The target is a surface-adhesin protein E-like domain-containing protein from Pasteurellaceae.

Target sequence: MKKLLVCFLLCISSASMATNWIPSKYPGVYIGRVTNQGIWIRYVYPQPIYLQGDIEKTSYSIYKVKTDCKNDLLNVVQSTDYQEDGSIARNQNYPTGFFEPIPDSVGENMLKAVCSYKSSKK

Starting nanobody, numbered sequentially along the chain: QVQLQESGGGLVMTGGSLRLSCAVSGRTDSIYAVAWFRQAPGKEREFVSGMNWFFGYTYSADSVKDRFTISRDKTKNTVYLQMNSLKPEDTAVYYCAADPKLRKRISTDEKDYDYWGQGTQVTVSS

Computed backbone of the complex, before any changes:
């Protein structure tokens, strides 16, 4: 089984297999599997937070992103929000399109983390 | 608790430019988006332009996207609306508003914004 299909089995009892999340230098930003079709990012909120009308708090989100590191562009193509108990609050496949993140945004940090990771691979 | 203060409104000739400012203070670390809305006399308040502070992108209404630009000065917690090529139909009270909820896209629904400034008048004359 590919590493991407091995998610959170050790951390989530719902039959998902664990994914190795590599910490970045950016707070809360972890890099998972990187493929030609997208890059998986885990973002851990500083505190659990209510998102967009939720009645339960979200502890972390997992995003699938695409990057254009030459032009500093990010595209968030998929997101899944996880509650404190590990259950899914929301799953959306609604691409943002490519954009240049505003400085000091979490989007900029995600882009920089991915592009730094890619450049460090031999 | 977030407080918003607009400035920069006034009277300007058709084809002119103005820059509106929105100073954001208080718990600014709990804000995920800031947007400008406007209300012309006898009309409902409408979305103009917004900025998502989490992913870091902007979105503007089609009627203004080629003329208005939203930007941010993080060191002053100030959001700007640069309005160029102004037309009489841009005459309105302009409001800045803040959204404390993280969304995948910038909301154009005023009900999604919990914090509002008092508004600043923009008048575009012939």

All structures and effects described here come from a prediction model, not from measurement, and real binding may differ.

The first step swaps F54->Y in the binder's CDR2 and scores below the starting design, which serves as the reference. F54 rests against the target's Y43, Y45, Y63 and V106, while its backbone hydrogen-bonds to the backbone of the target's V106 and G107. With tyrosine, the model cannot place the binder reliably. The added hydroxyl may be hard to fit, or to supply with a hydrogen-bond partner, in these greasy surroundings.

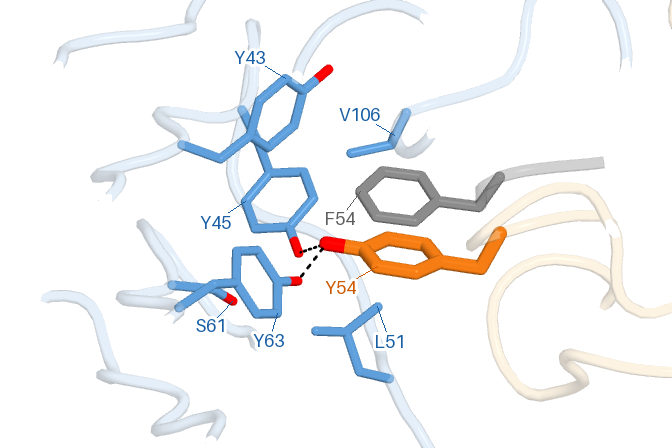
F54->Y near target Y43, Y45, Y63 and V106, with the old side chain in gray, the new one in orange and target residues in blue. The close-ups each come from a single predicted structure, whose polar contacts are dashed; the discussion ignores those that don't recur across predictions.

At the same position, F54->L is predicted to impair binding severely, again leaving the pose uncertain. Leucine is hydrophobic, but it is smaller and lacks a flat face to lay against the target's tyrosines. Together, the two swaps suggest a site that selects for the shape of a plain phenyl ring.

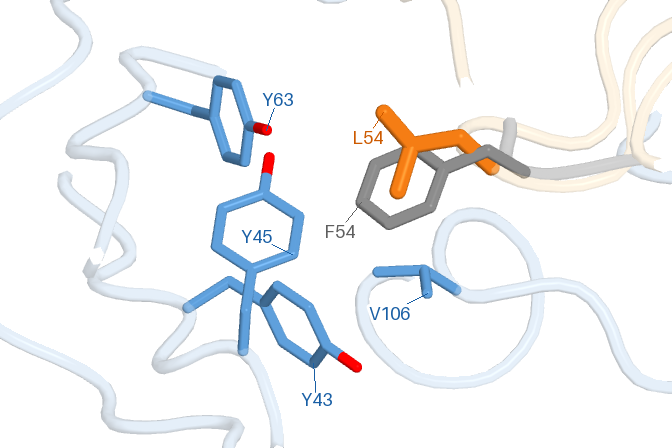
F54->L with target Y43, Y45, Y63 and V106.

Two residues along, G56->W is computed to be highly unfavorable. The binder's G56 contributes a backbone hydrogen bond to the backbone of target I102, which holds the two main chains close together. The variant has no dependable pose, plausibly because that spacing leaves no room for an indole ring.

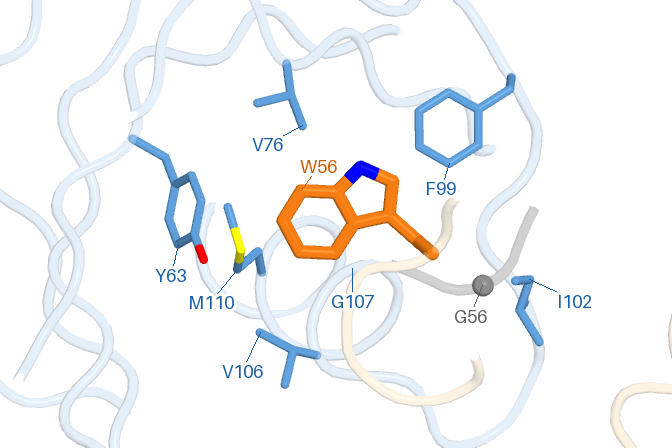
G56->W among target residues including F99, I102, V106 and M110.

G56->D scores far below the reference, and the model is unsure where the binder sits. Aspartate is much smaller than tryptophan, yet it still adds atoms beside the backbone pairing with target I102, along with a charge that would be costly to bury.

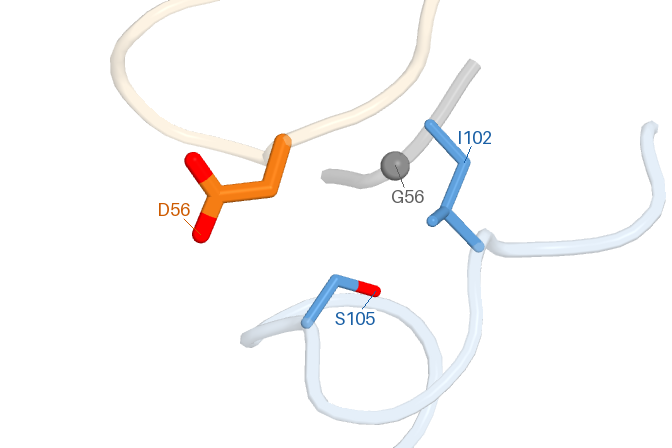
G56->D beside target I102 and S105.

The swap G56->I is predicted to be very harmful. No trustworthy complex emerges with this uncharged side chain either, so the difficulty at position 56 is unlikely to be a matter of polarity.

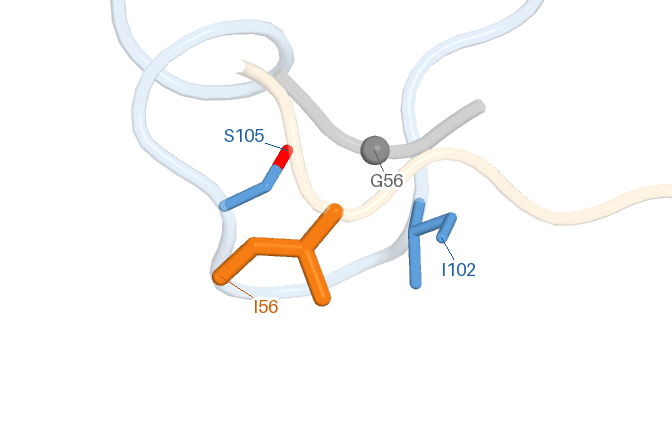
G56->I with target I102 and S105.

In CDR1, Y32->R is predicted to be neutral, and the swap is not kept. The tyrosine lies against target I49, whereas the arginine lies against nearby L51 in the same loop. Elsewhere, binder F55 gains a backbone hydrogen bond to target S105, and binder K104 meets target Y94 but gives up its hydrogen bond to S79. Binder L102 loses touch with target Y45 and L51. These gains and losses appear to cancel.

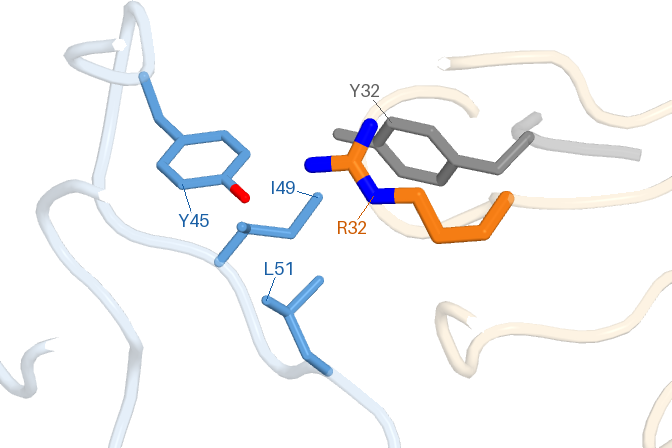
Y32->R near target Y45, I49 and L51.

Back in CDR2, G56->P is predicted to be strongly deleterious, with no reliable placement of the binder. Proline restricts the main chain and has no amide hydrogen to donate, so it is a poor stand-in for a flexible glycine that pairs with the backbone of target I102.

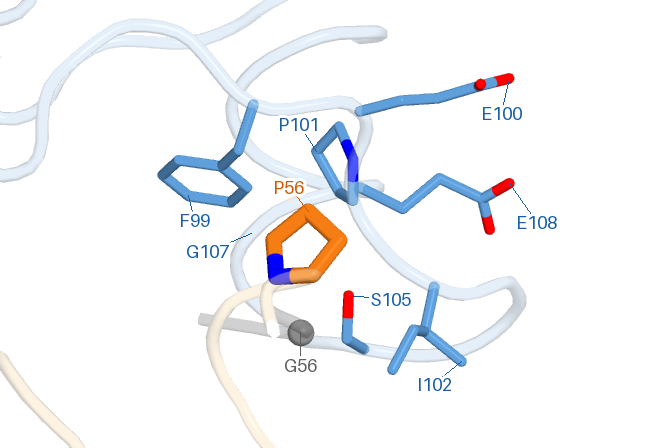
G56->P laid onto the earlier design's pose, with target residues including P101, I102 and S105.

Y32->K scores below the reference. The tyrosine's contact with target I49 has no clear replacement, because the variant's pose is uncertain. Since arginine is tolerated here, positive charge alone cannot be the cause, and the contacts do not explain the difference.

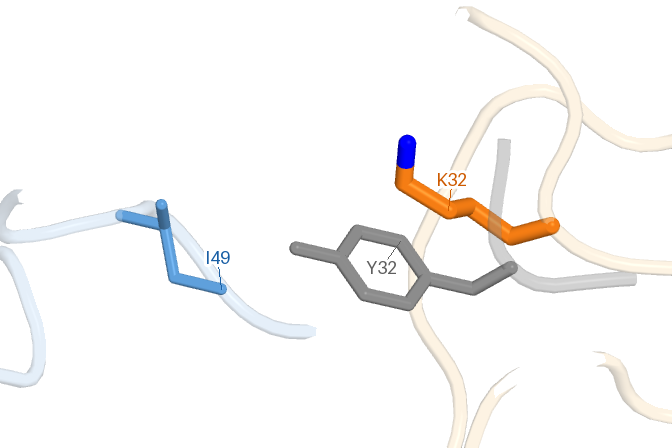
Y32->K next to target I49.

G56->V is predicted to impair binding greatly, and it too lacks a credible pose. Even this compact side chain seems incompatible with the close approach to target I102. Glycine may also be supplying backbone angles that other residues adopt only with strain.

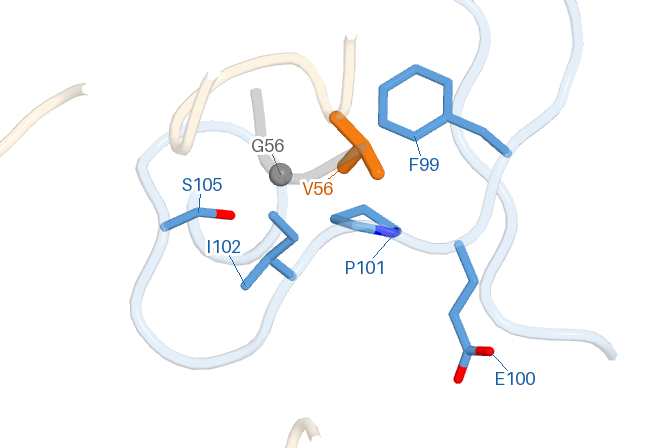
G56->V with the target's F99 to I102 stretch and S105.

Next door, Y57->F is predicted to be harmless but brings no advantage, so the tyrosine stays. The original ring leans on target F99, and phenylalanine keeps that contact while also touching T96. The hydroxyl therefore looks dispensable.

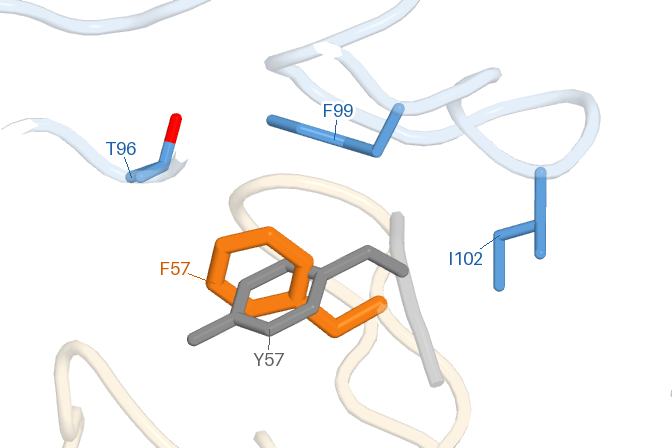
Y57->F near target T96, F99 and I102.

In CDR3, K101->I scores level with the reference and is set aside. The lysine rests on target Q52, and isoleucine reaches both Q52 and L51. The binder apparently needs no charge here, although the extra hydrophobic contact yields no evident gain.

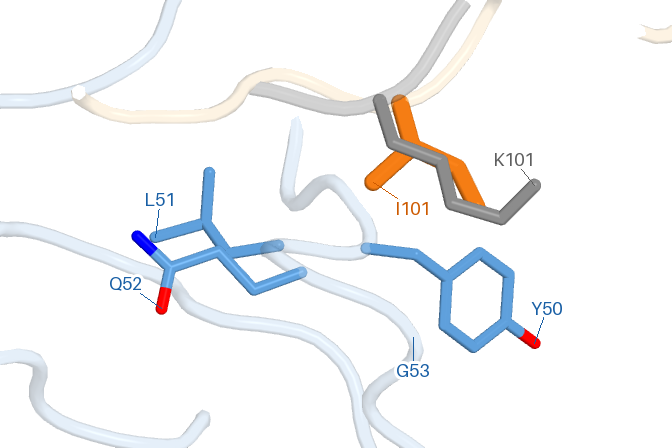
K101->I beside the target loop from Y50 to G53.

The CDR2 swap W53->L is predicted to improve binding, and this variant becomes the reference. The tryptophan only grazes target S105 and V106, and the leucine only grazes S105, so direct contacts do not account for the gain. A smaller side chain might help the neighboring binder residues 54 to 56 settle against the target, but that is conjecture.

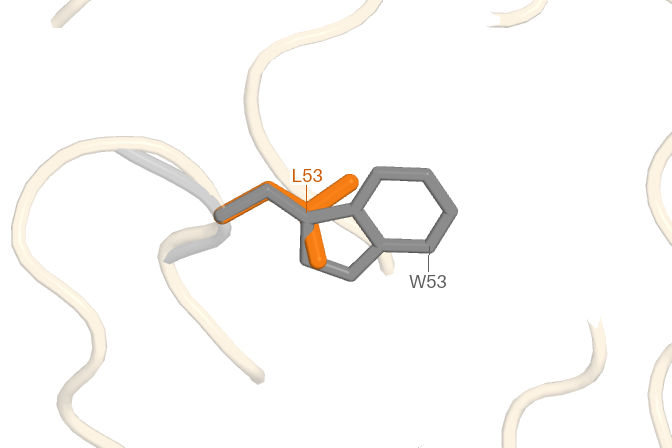
W53->L, with no target residue close enough to be drawn.

On this new background, G56->N is computed to be very unfavorable. The binder's position is again unresolved. Asparagine can often replace glycine in unusual backbone conformations, so its failure hints that space beside target I102 matters as well as flexibility.

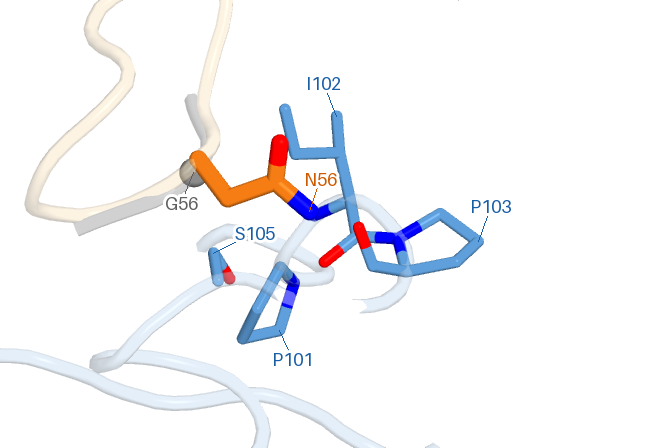
G56->N laid onto the earlier design's pose, with target P101, I102, P103 and S105.

G56->D, now tried in the presence of binder L53, scores far below the reference and gives no convincing pose. Shrinking residue 53 has evidently not relaxed the requirement for glycine at the backbone pairing with target I102.

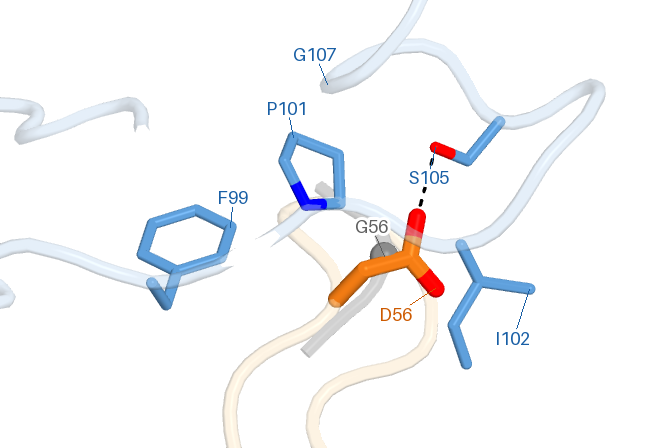
G56->D with target F99, P101, I102, S105 and G107.

K101->L is predicted to be beneficial and joins W53->L in the reference. Where lysine touches only target Q52, leucine also packs against L51, a natural hydrophobic partner. In addition, binder F55 meets target Y94, framework R72 hydrogen-bonds to the backbone of target P103, and binder K104 forms a salt bridge with target D81 that the previous reference lacks.

Isoleucine touches the same two target residues without benefit, so contact with L51 cannot be the whole explanation. Leucine's different branching may fit better, though the two swaps are also made on different backgrounds.

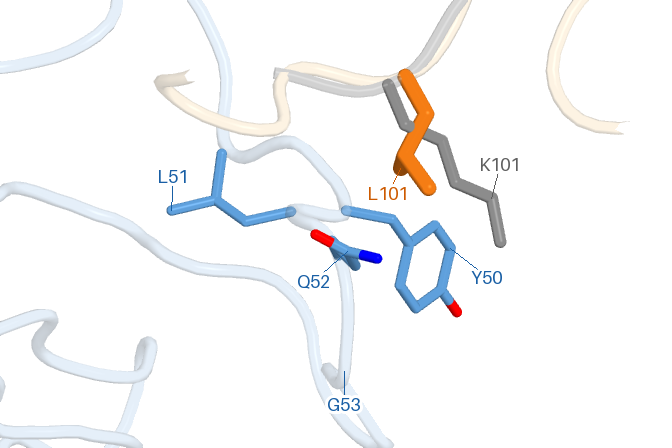
K101->L with target Y50, L51, Q52 and G53.

Further along CDR3, K104->L is predicted to be very helpful and is carried forward. The lysine appears well connected: it hydrogen-bonds to target S79, forms the salt bridge with D81, and engages Y94 through both packing and a backbone hydrogen bond. It also sits close to the like charge of target R90. Leucine instead lies on the target's strand residues V76, Q78 and Q92, and the backbones of binder L104 and L102 both hydrogen-bond to Q92.

The gain comes despite the loss of three other contacts, those of binder F54 with target Y63, F55 with Y94, and R72 with P103. A likely reading is that covering the strand surface, anchoring the CDR3 backbone and removing a repulsion are together worth more than the lysine's polar pairings.

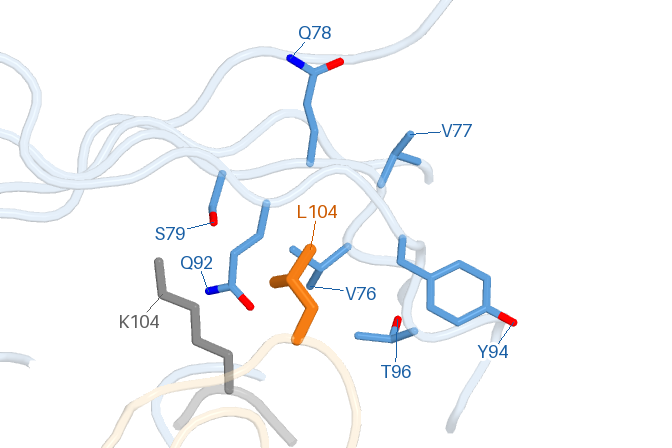
K104->L among target residues including V76, Q78, S79, Q92 and Y94.

Y57->R scores below the reference and is dropped. In the reference, the tyrosine now touches both T96 and F99 of the target. Arginine keeps these contacts and adds a hydrogen bond to the T96 backbone. Binder F54 regains target Y63, and binder R72 reaches target I102 and the backbone of D104. However, binder F55 loses its backbone hydrogen bond to target S105, and binder L101 parts from target L51. Given that phenylalanine is tolerated, the site probably prefers an aromatic ring against F99, and a new hydrogen bond does not make up for losing it.

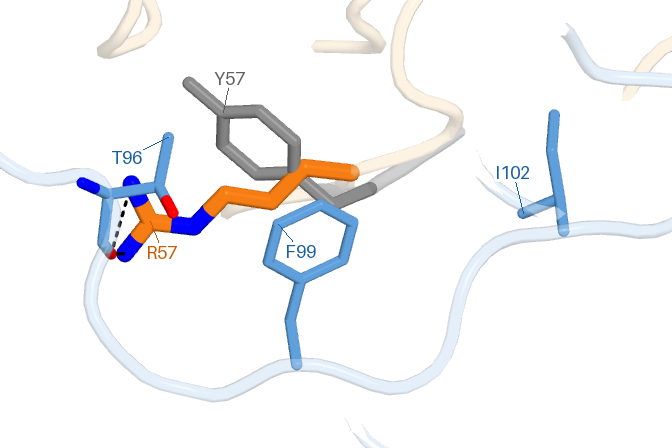
Y57->R with target T96, F99 and I102.

The best design overall is W53->L/K101->L/K104->L. It scores far above the starting nanobody, and its interface is modelled with confidence.

Final sequence: QVQLQESGGGLVMTGGSLRLSCAVSGRTDSIYAVAWFRQAPGKEREFVSGMNLFFGYTYSADSVKDRFTISRDKTKNTVYLQMNSLKPEDTAVYYCAADPLLRLRISTDEKDYDYWGQGTQVTVSS

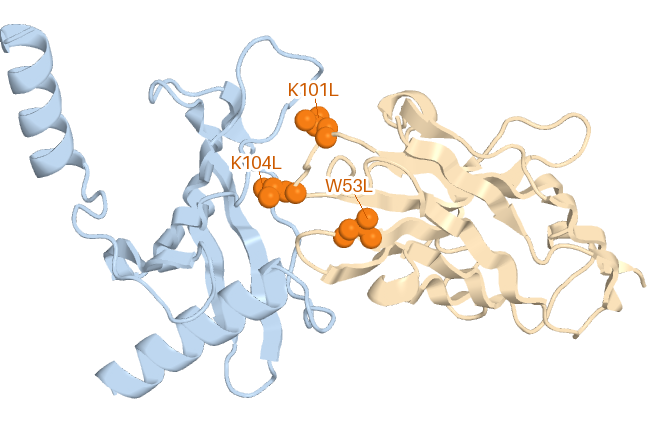
The final complex, with the target in pale blue, the binder in pale orange and the side chains that differ from the start as orange spheres.

For this target, the predictions favor a CDR2 that combines aromatic packing with close backbone pairing. Position 54 is best left as phenylalanine, against the target's Y43, Y45 and V106, and position 56 as glycine, against the backbone of target I102. Between them, F55, never varied here, covers the target's Y63, V76, F99 and M110. Position 57 suits an aromatic ring, with or without a hydroxyl, and peripheral position 53 does better with leucine than with tryptophan.

In CDR3, the predictions favor leucine over lysine at 101, beside target L51, and especially at 104, over target V76, Q78 and Q92, with the loop's backbone hydrogen-bonded to Q92. The choices they disfavor are every tested replacement of G56, tyrosine or leucine at 54, arginine at 57 and lysine at 32.